Reading the interface between a minibinder and a Glycomyces DUF4259 protein

On the DUF4259 domain-containing protein from Glycomyces, the binder covers a surface formed by the N-terminal loop and nearby helices and loops, where tryptophans lie among many acidic side chains. The binder has 66 residues and meets this surface with its strands and a helix.

Target sequence: MGAWDYGPFDNDGAWDCVGALAKDDPAKVAEQLTEAMGEVLDNEDYIENPEAQGAVAAAVLIANRLGAPAANDRIAEILEAHPFTATDELRTQALRVLDRLREPDTNEWHDLWLDSGALEKVLDLLAPYREVLAGTANA

Starting binder sequence: GSVNIILRLRGPDDERGRAIVALTPDPDGNPPTMEIVRLSETPDATYDEIYAALLKTYRRYLEMRR

Computed backbone of the complex, before any changes:
Amino acid sequence: MGAWDYGPFDNDGAWDCVGALAKDDPAKVAEQLTEAMGEVLDNEDYIENPEAQGAVAAAVLIANRLGAPAANDRIAEILEAHPFTATDELRTQALRVLDRLREPDTNEWHDLWLDSGALEKVLDLLAPYREVLAGTANA
Amino acid sequence: GSVNIILRLRGPDDERGRAIVALTPDPDGNPPTMEIVRLSETPDATYDEIYAALLKTYRRYLEMRR
Repeated sequence: MGAWDYGPFDNDGAWDCVGALAKDDPAKVAEQLTEAMGEVLDNEDYIENPEAQGAVAAAVLIANRLGAPAANDRIAEILEAHPFTATDELRTQALRVLDRLREPDTNEWHDLWLDSGALEKVLDLLAPYREVLAGTANA
Repeated sequence: GSVNIILRLRGPDDERGRAIVALTPDPDGNPPTMEIVRLSETPDATYDEIYAALLKTYRRYLEMRR
């Protein structure tokens, strides 16, 4: 599972997640996004990079539903093809995914980006999505 | 120009490895040229094994550019 750039959809895990999303079934899409984020949030062992890539993609799609602009036309098309409601529960899970993945412990995603020298850049690219997710948080 | 791709690799006994490869696309659609920029930790993979792993990611990269 690889990445060709630093964006949240510039990798295999993101497109494996997006490619599996149900068509014309918003409840199933929401379930699939929850399951993808669960690979990070419910992981009691070691977070592997492909699953983290998918969880980030899910979190960013939720941020897009909440007002973050889609990164490009391809993501806008994905959002139109796979409608879902970004509930407060999904928003909270998405925020937790992004915050969990900043932590280095048992986290292959963090290790790979740190070792490549790109971690700070990747986190900078995720920051606008995190701000949207946090803007409706229980503060 | 070339495309830098970060690959997750698995060595013997499920040990983690990483490769950063520079990939030069072929304008005529022939297989790309690979140069291994860096291997980390347990670089037990051969050139051919790294290239095979790269092709999946490279094909996805090409699809996303369109």

Every structure and every effect on binding described here is inferred by computation, and none has been measured. Each step modifies the working design, the highest-ranked sequence up to that point, and is compared with it. Target residues are identified as such; all others belong to the binder.

R18, on the second strand, lies against target D111, L112 and D115 and forms a salt bridge with the first of them. R38, on the third strand, hydrogen-bonds to the backbone of target D115. What happens with R18F and R38K together?

The pair brings a large predicted gain and enters the working design. F18 rests on target D115 and S116, while K38 keeps the backbone bond. Elsewhere, R8 reaches target L112 and R16 forms a salt bridge with target E108. The flat ring may seat the strands better against this helix, though neither substitution can be credited alone.

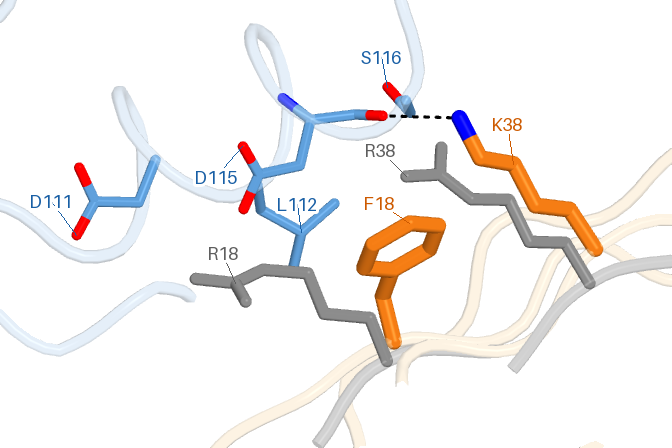
R18F and R38K beside target D111, L112, D115 and S116, with old side chains in gray, new ones in orange and target residues in blue. Dashes in these pictures mark polar contacts in a single prediction; the description keeps to bonds found in a majority of the models.

R10, on the first strand, makes a salt bridge with target E48. How does R10Y fare?

It ranks far lower and is set aside. No reliable bound arrangement emerges, so the tyrosine's contacts are unknown. A neutral ring probably cannot replace a flexible, positive side chain beside this acidic patch.

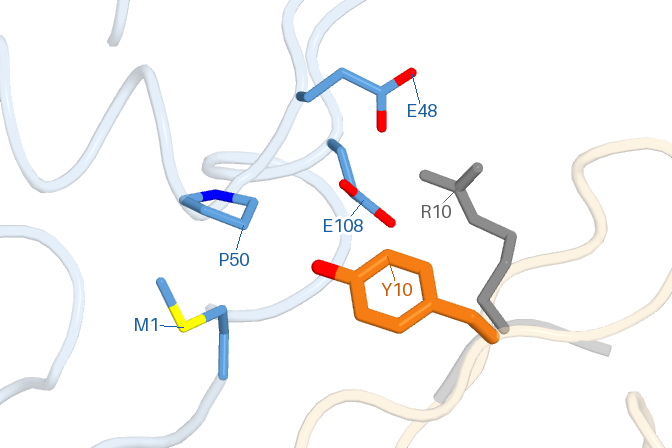
R10Y laid onto the earlier design's pose, near target M1, E48, P50 and E108.

Y61, in the binder's helix, leans on target W4. What does Y61W do?

The ranking is essentially unchanged, and tyrosine stays. W61 touches the same target tryptophan, suggesting that the larger ring finds little more to cover.

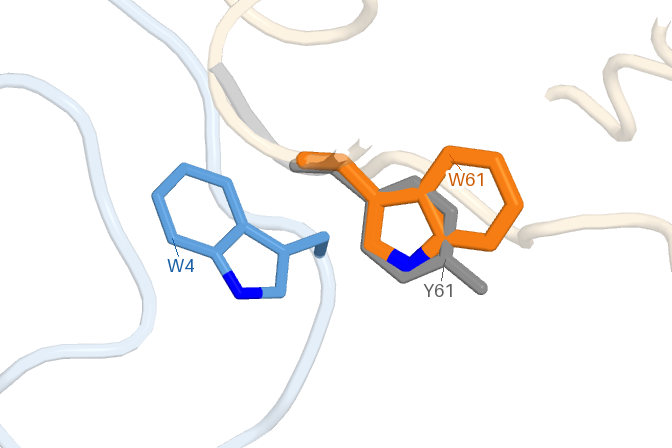
Y61W next to target W4.

K38 bonds to the backbone of target D115. T57, in the helix, nestles against target G2, W4 and D12, hydrogen-bonding to the glycine's backbone and to the aspartate. What follows from K38H with T57K?

The modelled interface deteriorates sharply, and both are dropped. The binder can no longer be placed with confidence. Lysine may be too long for the threonine's niche, but this step cannot separate the two substitutions.

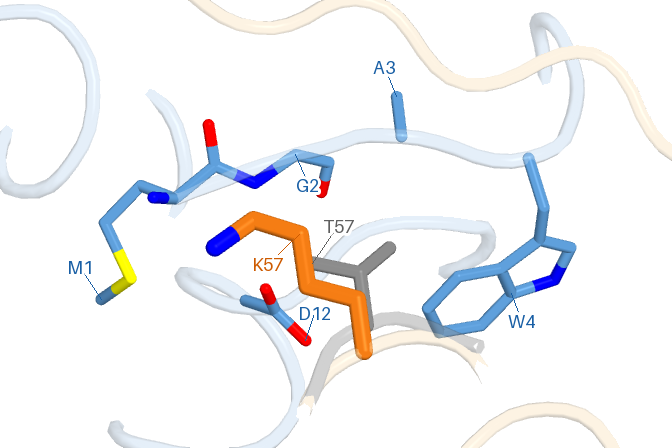
T57K laid onto the earlier design's pose, near target G2, W4 and D12.

M64, near the end of the helix, touches target W4 and W15. How does M64Y compare?

It is computed to be unfavorable, so methionine remains. Y64 keeps both tryptophan contacts, reaches target F9 and R74, hydrogen-bonds to target N72 and makes a backbone hydrogen bond with target R74. Meanwhile, K56 loses its salt bridge to target D16. Accommodating the ring may carry a cost elsewhere on the helix; the added local contacts do not explain the loss.

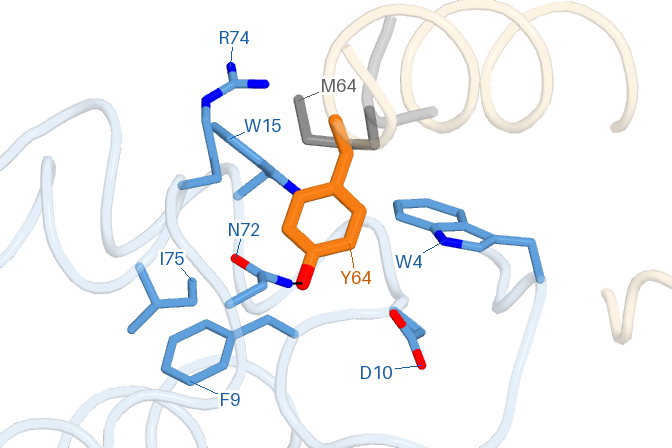
M64Y among target W4, F9, W15, N72 and R74.

T57 still sits against target G2, W4 and D12. What is the effect of T57R?

The result is a large predicted loss, and threonine is retained. No dependable complex is found. Arginine could in principle pair with target D12, but its bulk probably does not fit so close to the target's backbone.

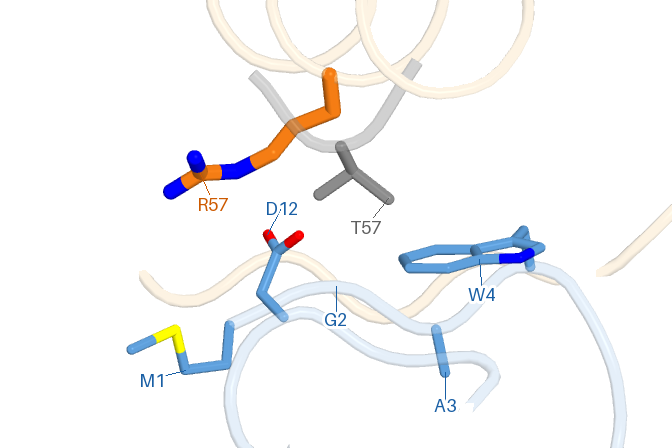
T57R beside target G2, A3, W4 and D12.

What if T57H puts a compact ring in place of the hydroxyl-bearing side chain that bonds to target G2 and D12?

This variant also ranks far lower and is discarded, with its placement uncertain. Histidine can form hydrogen bonds, so the likely difficulty is its size and the position of its bonding atoms.

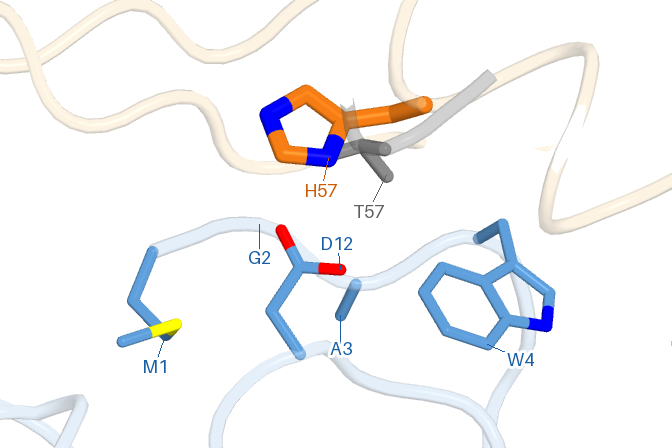
T57H beside target G2, A3, W4 and D12.

How does T57K behave by itself, with K38 intact and only the residue facing target G2, W4 and D12 exchanged?

It is computed to be strongly unfavorable and is not kept. Again there are no trustworthy contacts to read. T57K is therefore enough to produce a loss like that of the earlier pair, leaving the effect of K38H unknown. Lysine, arginine and histidine together point to a tight site suited to a small side chain.

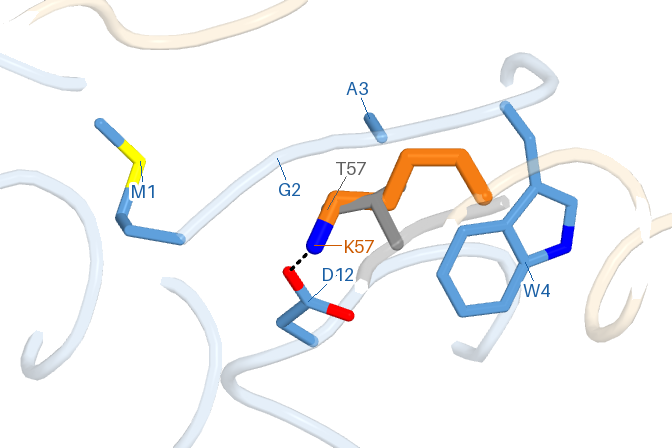
T57K beside target G2, A3, W4 and D12.

The neighboring K56 forms a salt bridge with target D16. Where does K56L rank?

It ranks lower, and lysine stays. L56 has no lasting contact with the target. Removing a positive charge near an acidic helix, and leaving a hydrophobic group without a partner, plausibly accounts for the difference.

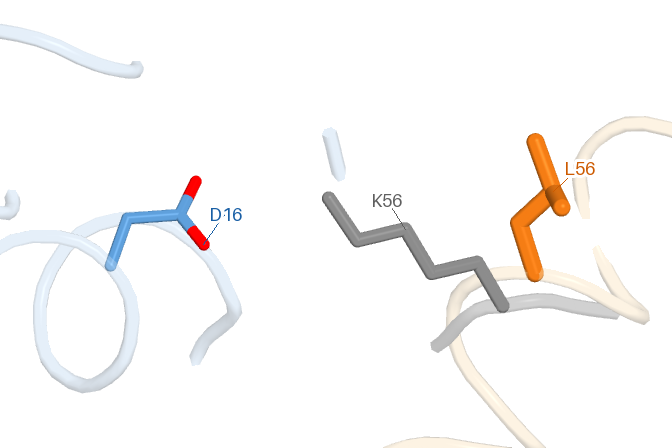
K56L near target D16.

I6, on the first strand, shares a backbone hydrogen bond with target A3 and rests its side chain on target W113. K38 bonds to the backbone of target D115. What comes of I6Q with K38A?

A large predicted loss rules out the pair, and the binding geometry is unresolved. Glutamine puts a polar amide at a hydrophobic contact, while alanine cannot supply lysine's side-chain hydrogen bond. Either or both could be responsible.

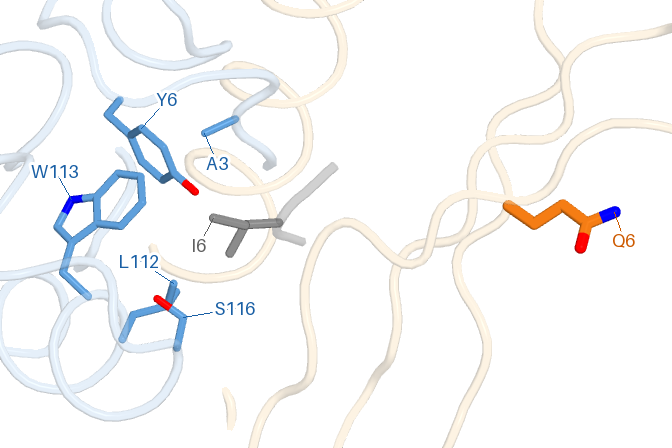
I6Q laid onto the earlier design's pose, near target A3, L112, W113 and S116.

I5, also on the first strand, only grazes target A3 and W4, while M64 lies against target W4 and W15. How do I5M and M64D fare together?

The modelled interface deteriorates, and neither is adopted. M5 settles against target W4. D64 touches and hydrogen-bonds to that tryptophan and forms a salt bridge with target R74, but it leaves target W15 and comes close to the negative charge of target D10. Repulsion and lost hydrophobic contact may outweigh the new bonds, although I5M could contribute too.

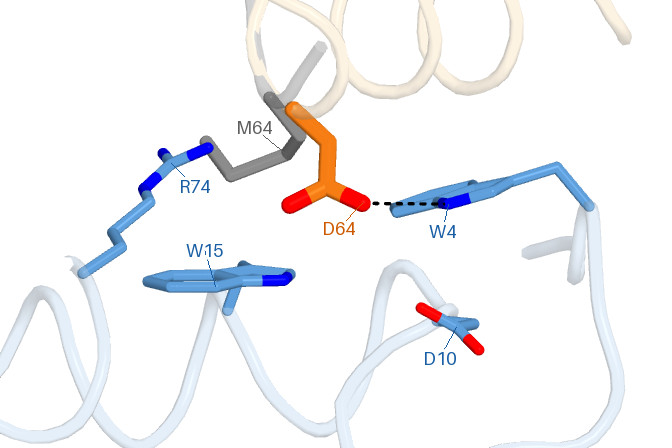
M64D among target W4, D10, W15 and R74.

R60, in the helix, lies along target W4, D12 and W15, bonds to the backbone of target D12 and forms salt bridges with target D12 and D16. What does R60Y change?

It produces a predicted loss, so arginine remains. Y60 touches all of these residues and hydrogen-bonds to target D16, but the salt bridges are gone. I20 also parts from target S116, and K38 from target D115. Arginine seems suited to this site because it offers both a flat surface for the tryptophans and a charge for the aspartates.

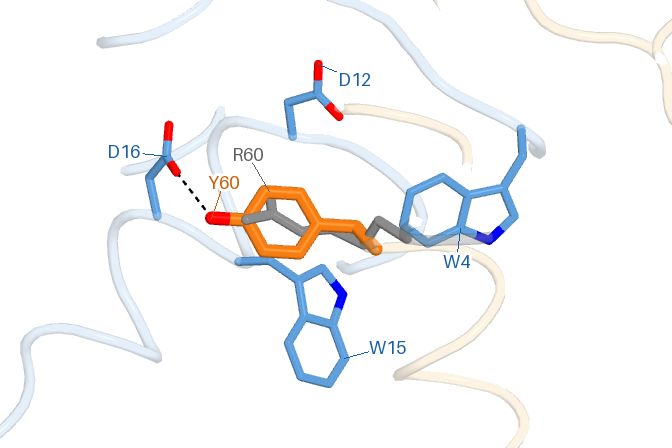
R60Y among target W4, D12, W15 and D16.

L54 belongs to the helix and makes no consistent contact with the target. What is the outcome of L54A?

The modelled interface improves, and A54 joins the working design. Alanine has no steady target contact either. Elsewhere, T57 now touches target A3 and R66 gains a backbone hydrogen bond with target R74, while K56 loses its salt bridge to target D16, which is evidently dispensable here. A smaller side chain may let the helix settle differently, but the contacts give no direct explanation.

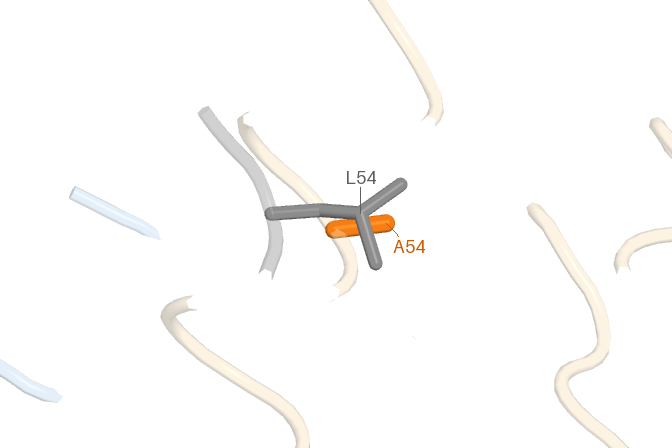
L54A, with no target residue close enough to be drawn.

With A54 in place, M64 touches target W4 and W15 and has a backbone hydrogen bond with target R74. How does M64Y rank in this setting?

It ranks about level and is not carried forward. Y64 lies against target W15 and R74, giving up target W4, and R66 loses its bond to target R74. The same substitution was unfavorable earlier, perhaps because there was then a K56 salt bridge to lose. A substitution's effect can depend on the sequence around it.

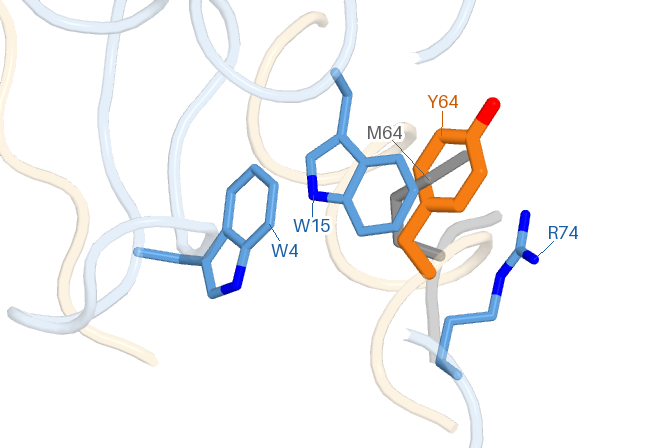
M64Y beside target W4, W15 and R74.

Y61 continues to rest on target W4. What happens when Y61M exchanges its ring for a flexible chain?

There is no appreciable predicted change, and the working design keeps tyrosine. M61 still meets target W4, though the bond between R66 and target R74 disappears. Taken with Y61W, this suggests that a sizeable hydrophobic surface is sufficient here, whether aromatic or not.

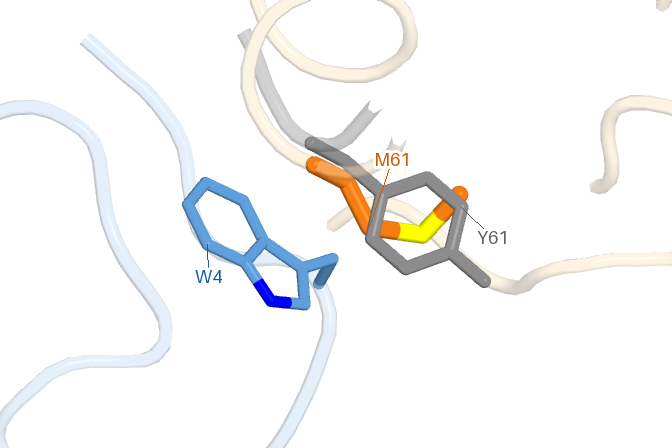
Y61M next to target W4.

R59, in the helix, has no regular partner on the target, whereas M64 engages target W4, W15 and R74. What does combining R59D with M64Y do?

The pair is computed to be roughly neutral and is left out. D59 also lacks a steady partner, Y64 lies against target W15 and R74, and R66 again loses its backbone bond. The resemblance to M64Y alone implies that the charge at position 59 matters little, even against an acidic target.

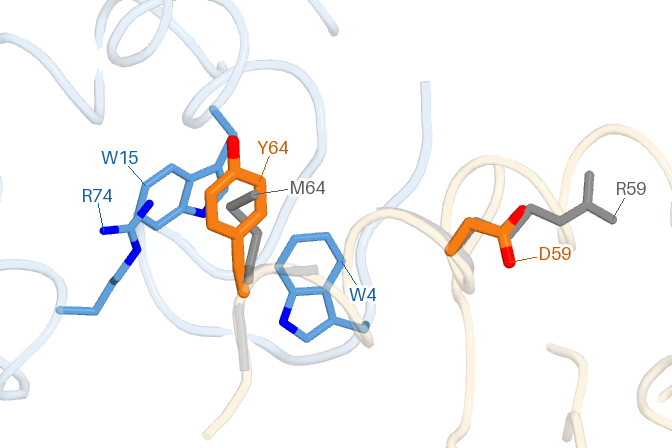
M64Y and R59D, with target W4, W15 and R74.

R8, on the first strand, touches target E108 and forms a salt bridge with it. M64 retains its contacts with target W4, W15 and R74. How do R8Y and M64Q compare with the working design?

Together they rank lower and are dropped. Y8 rests on target P50 and E108 and pairs its backbone with that of target M1, but has no salt bridge. Q64 keeps both tryptophan contacts and hydrogen-bonds to target R74, while R66 loses its bond there. The missing charge at position 8 is a plausible cause, though the pair does not isolate it.

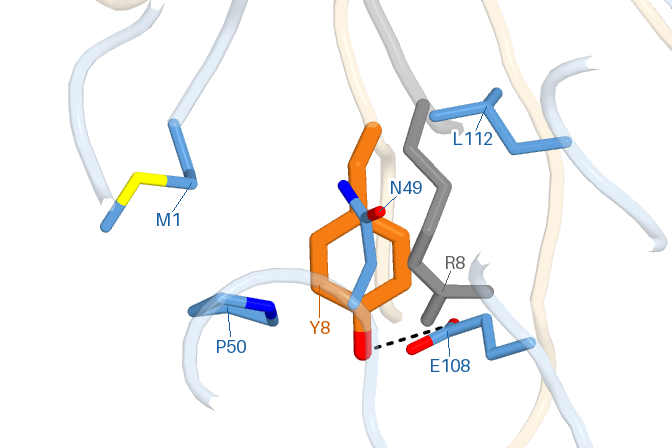
R8Y among target M1, P50, E108 and L112.

I6 holds its backbone bond to target A3 and its contact with target W113. What follows when I6L moves the branch point of the side chain?

The substitution yields a predicted gain and becomes part of the working design. L6 preserves both interactions and also reaches target S116, although T57 loses touch with target A3 and R66 loses its bond to target R74. Branching farther from the backbone probably fills the space beside the target's helix more closely.

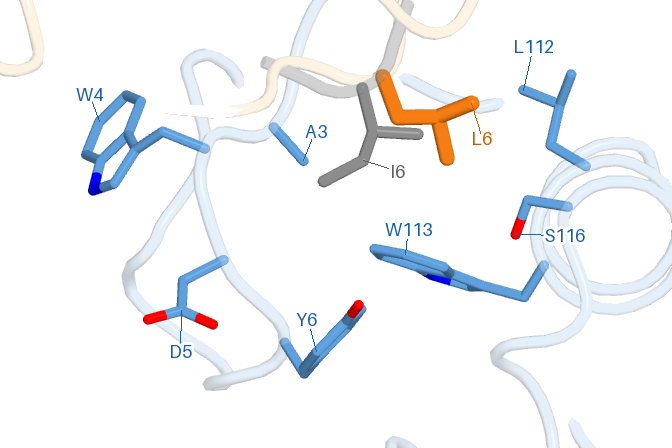
I6L among target A3, L112, W113 and S116.

R8 now forms salt bridges with target E48 and E108 and lies against target P50 and L112. What does R8V do?

It is computed to be unfavorable, and arginine stays. V8 touches target N49 and L112, and F18 gains contact with target S116, but both of the position's salt bridges vanish. As with tyrosine at this site, uncharged packing appears not to make up for them.

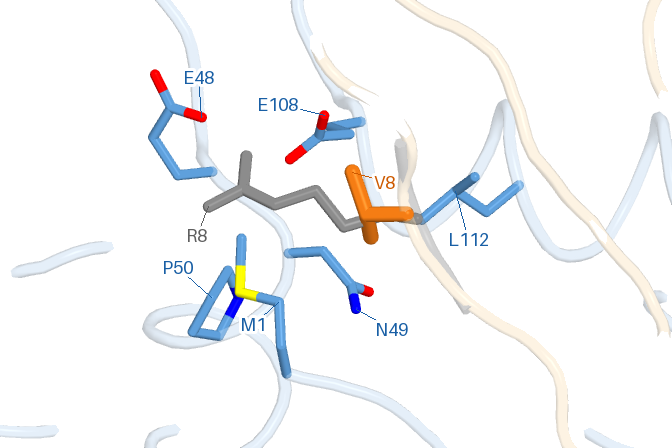
R8V among target E48, N49, P50, E108 and L112.

The best design overall carries I6L, R18F, R38K and L54A. It ranks far higher than the start, and its interface is predicted with confidence.

Final binder sequence: GSVNILLRLRGPDDERGFAIVALTPDPDGNPPTMEIVKLSETPDATYDEIYAAALKTYRRYLEMRR

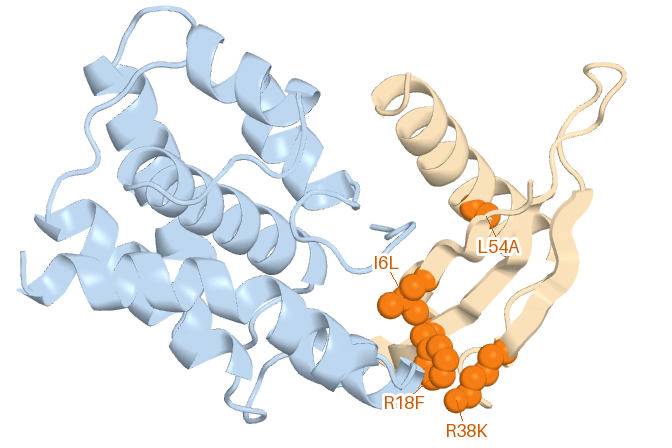
The whole final complex, with the target in pale blue, the binder in pale orange and the side chains that differ from the start as orange spheres.

Along the strands, the predictions favor positive charge facing target E48 and E108. R8, R10 and R16 supply it, and every variant that neutralizes position 8 or 10 ranks lower. Position 6 bonds to the backbone of target A3 and appears to want a hydrophobic side chain against target W113, with leucine preferred to isoleucine. F18 and I20 cover target D115 and S116, although the evidence for F18 comes only in combination with K38.

Along the helix, the predictions favor a small, hydrogen-bonding threonine at 57 and an arginine at 60 that spans target W4, W15, D12 and D16. Position 61 accepts tyrosine, tryptophan or methionine against target W4, and no variant with a replacement at 64 outranks methionine. Away from direct contact, alanine is preferred to leucine at 54, and position 59 seems tolerant.

The changes to avoid, on these predictions, are bulky side chains at 57, neutral residues in place of the arginines at 8, 10 and 60, and leucine at 56, at least where lysine there reaches target D16. Glutamine at 6 and aspartate at 64 are also suspect, though each appears only alongside another substitution.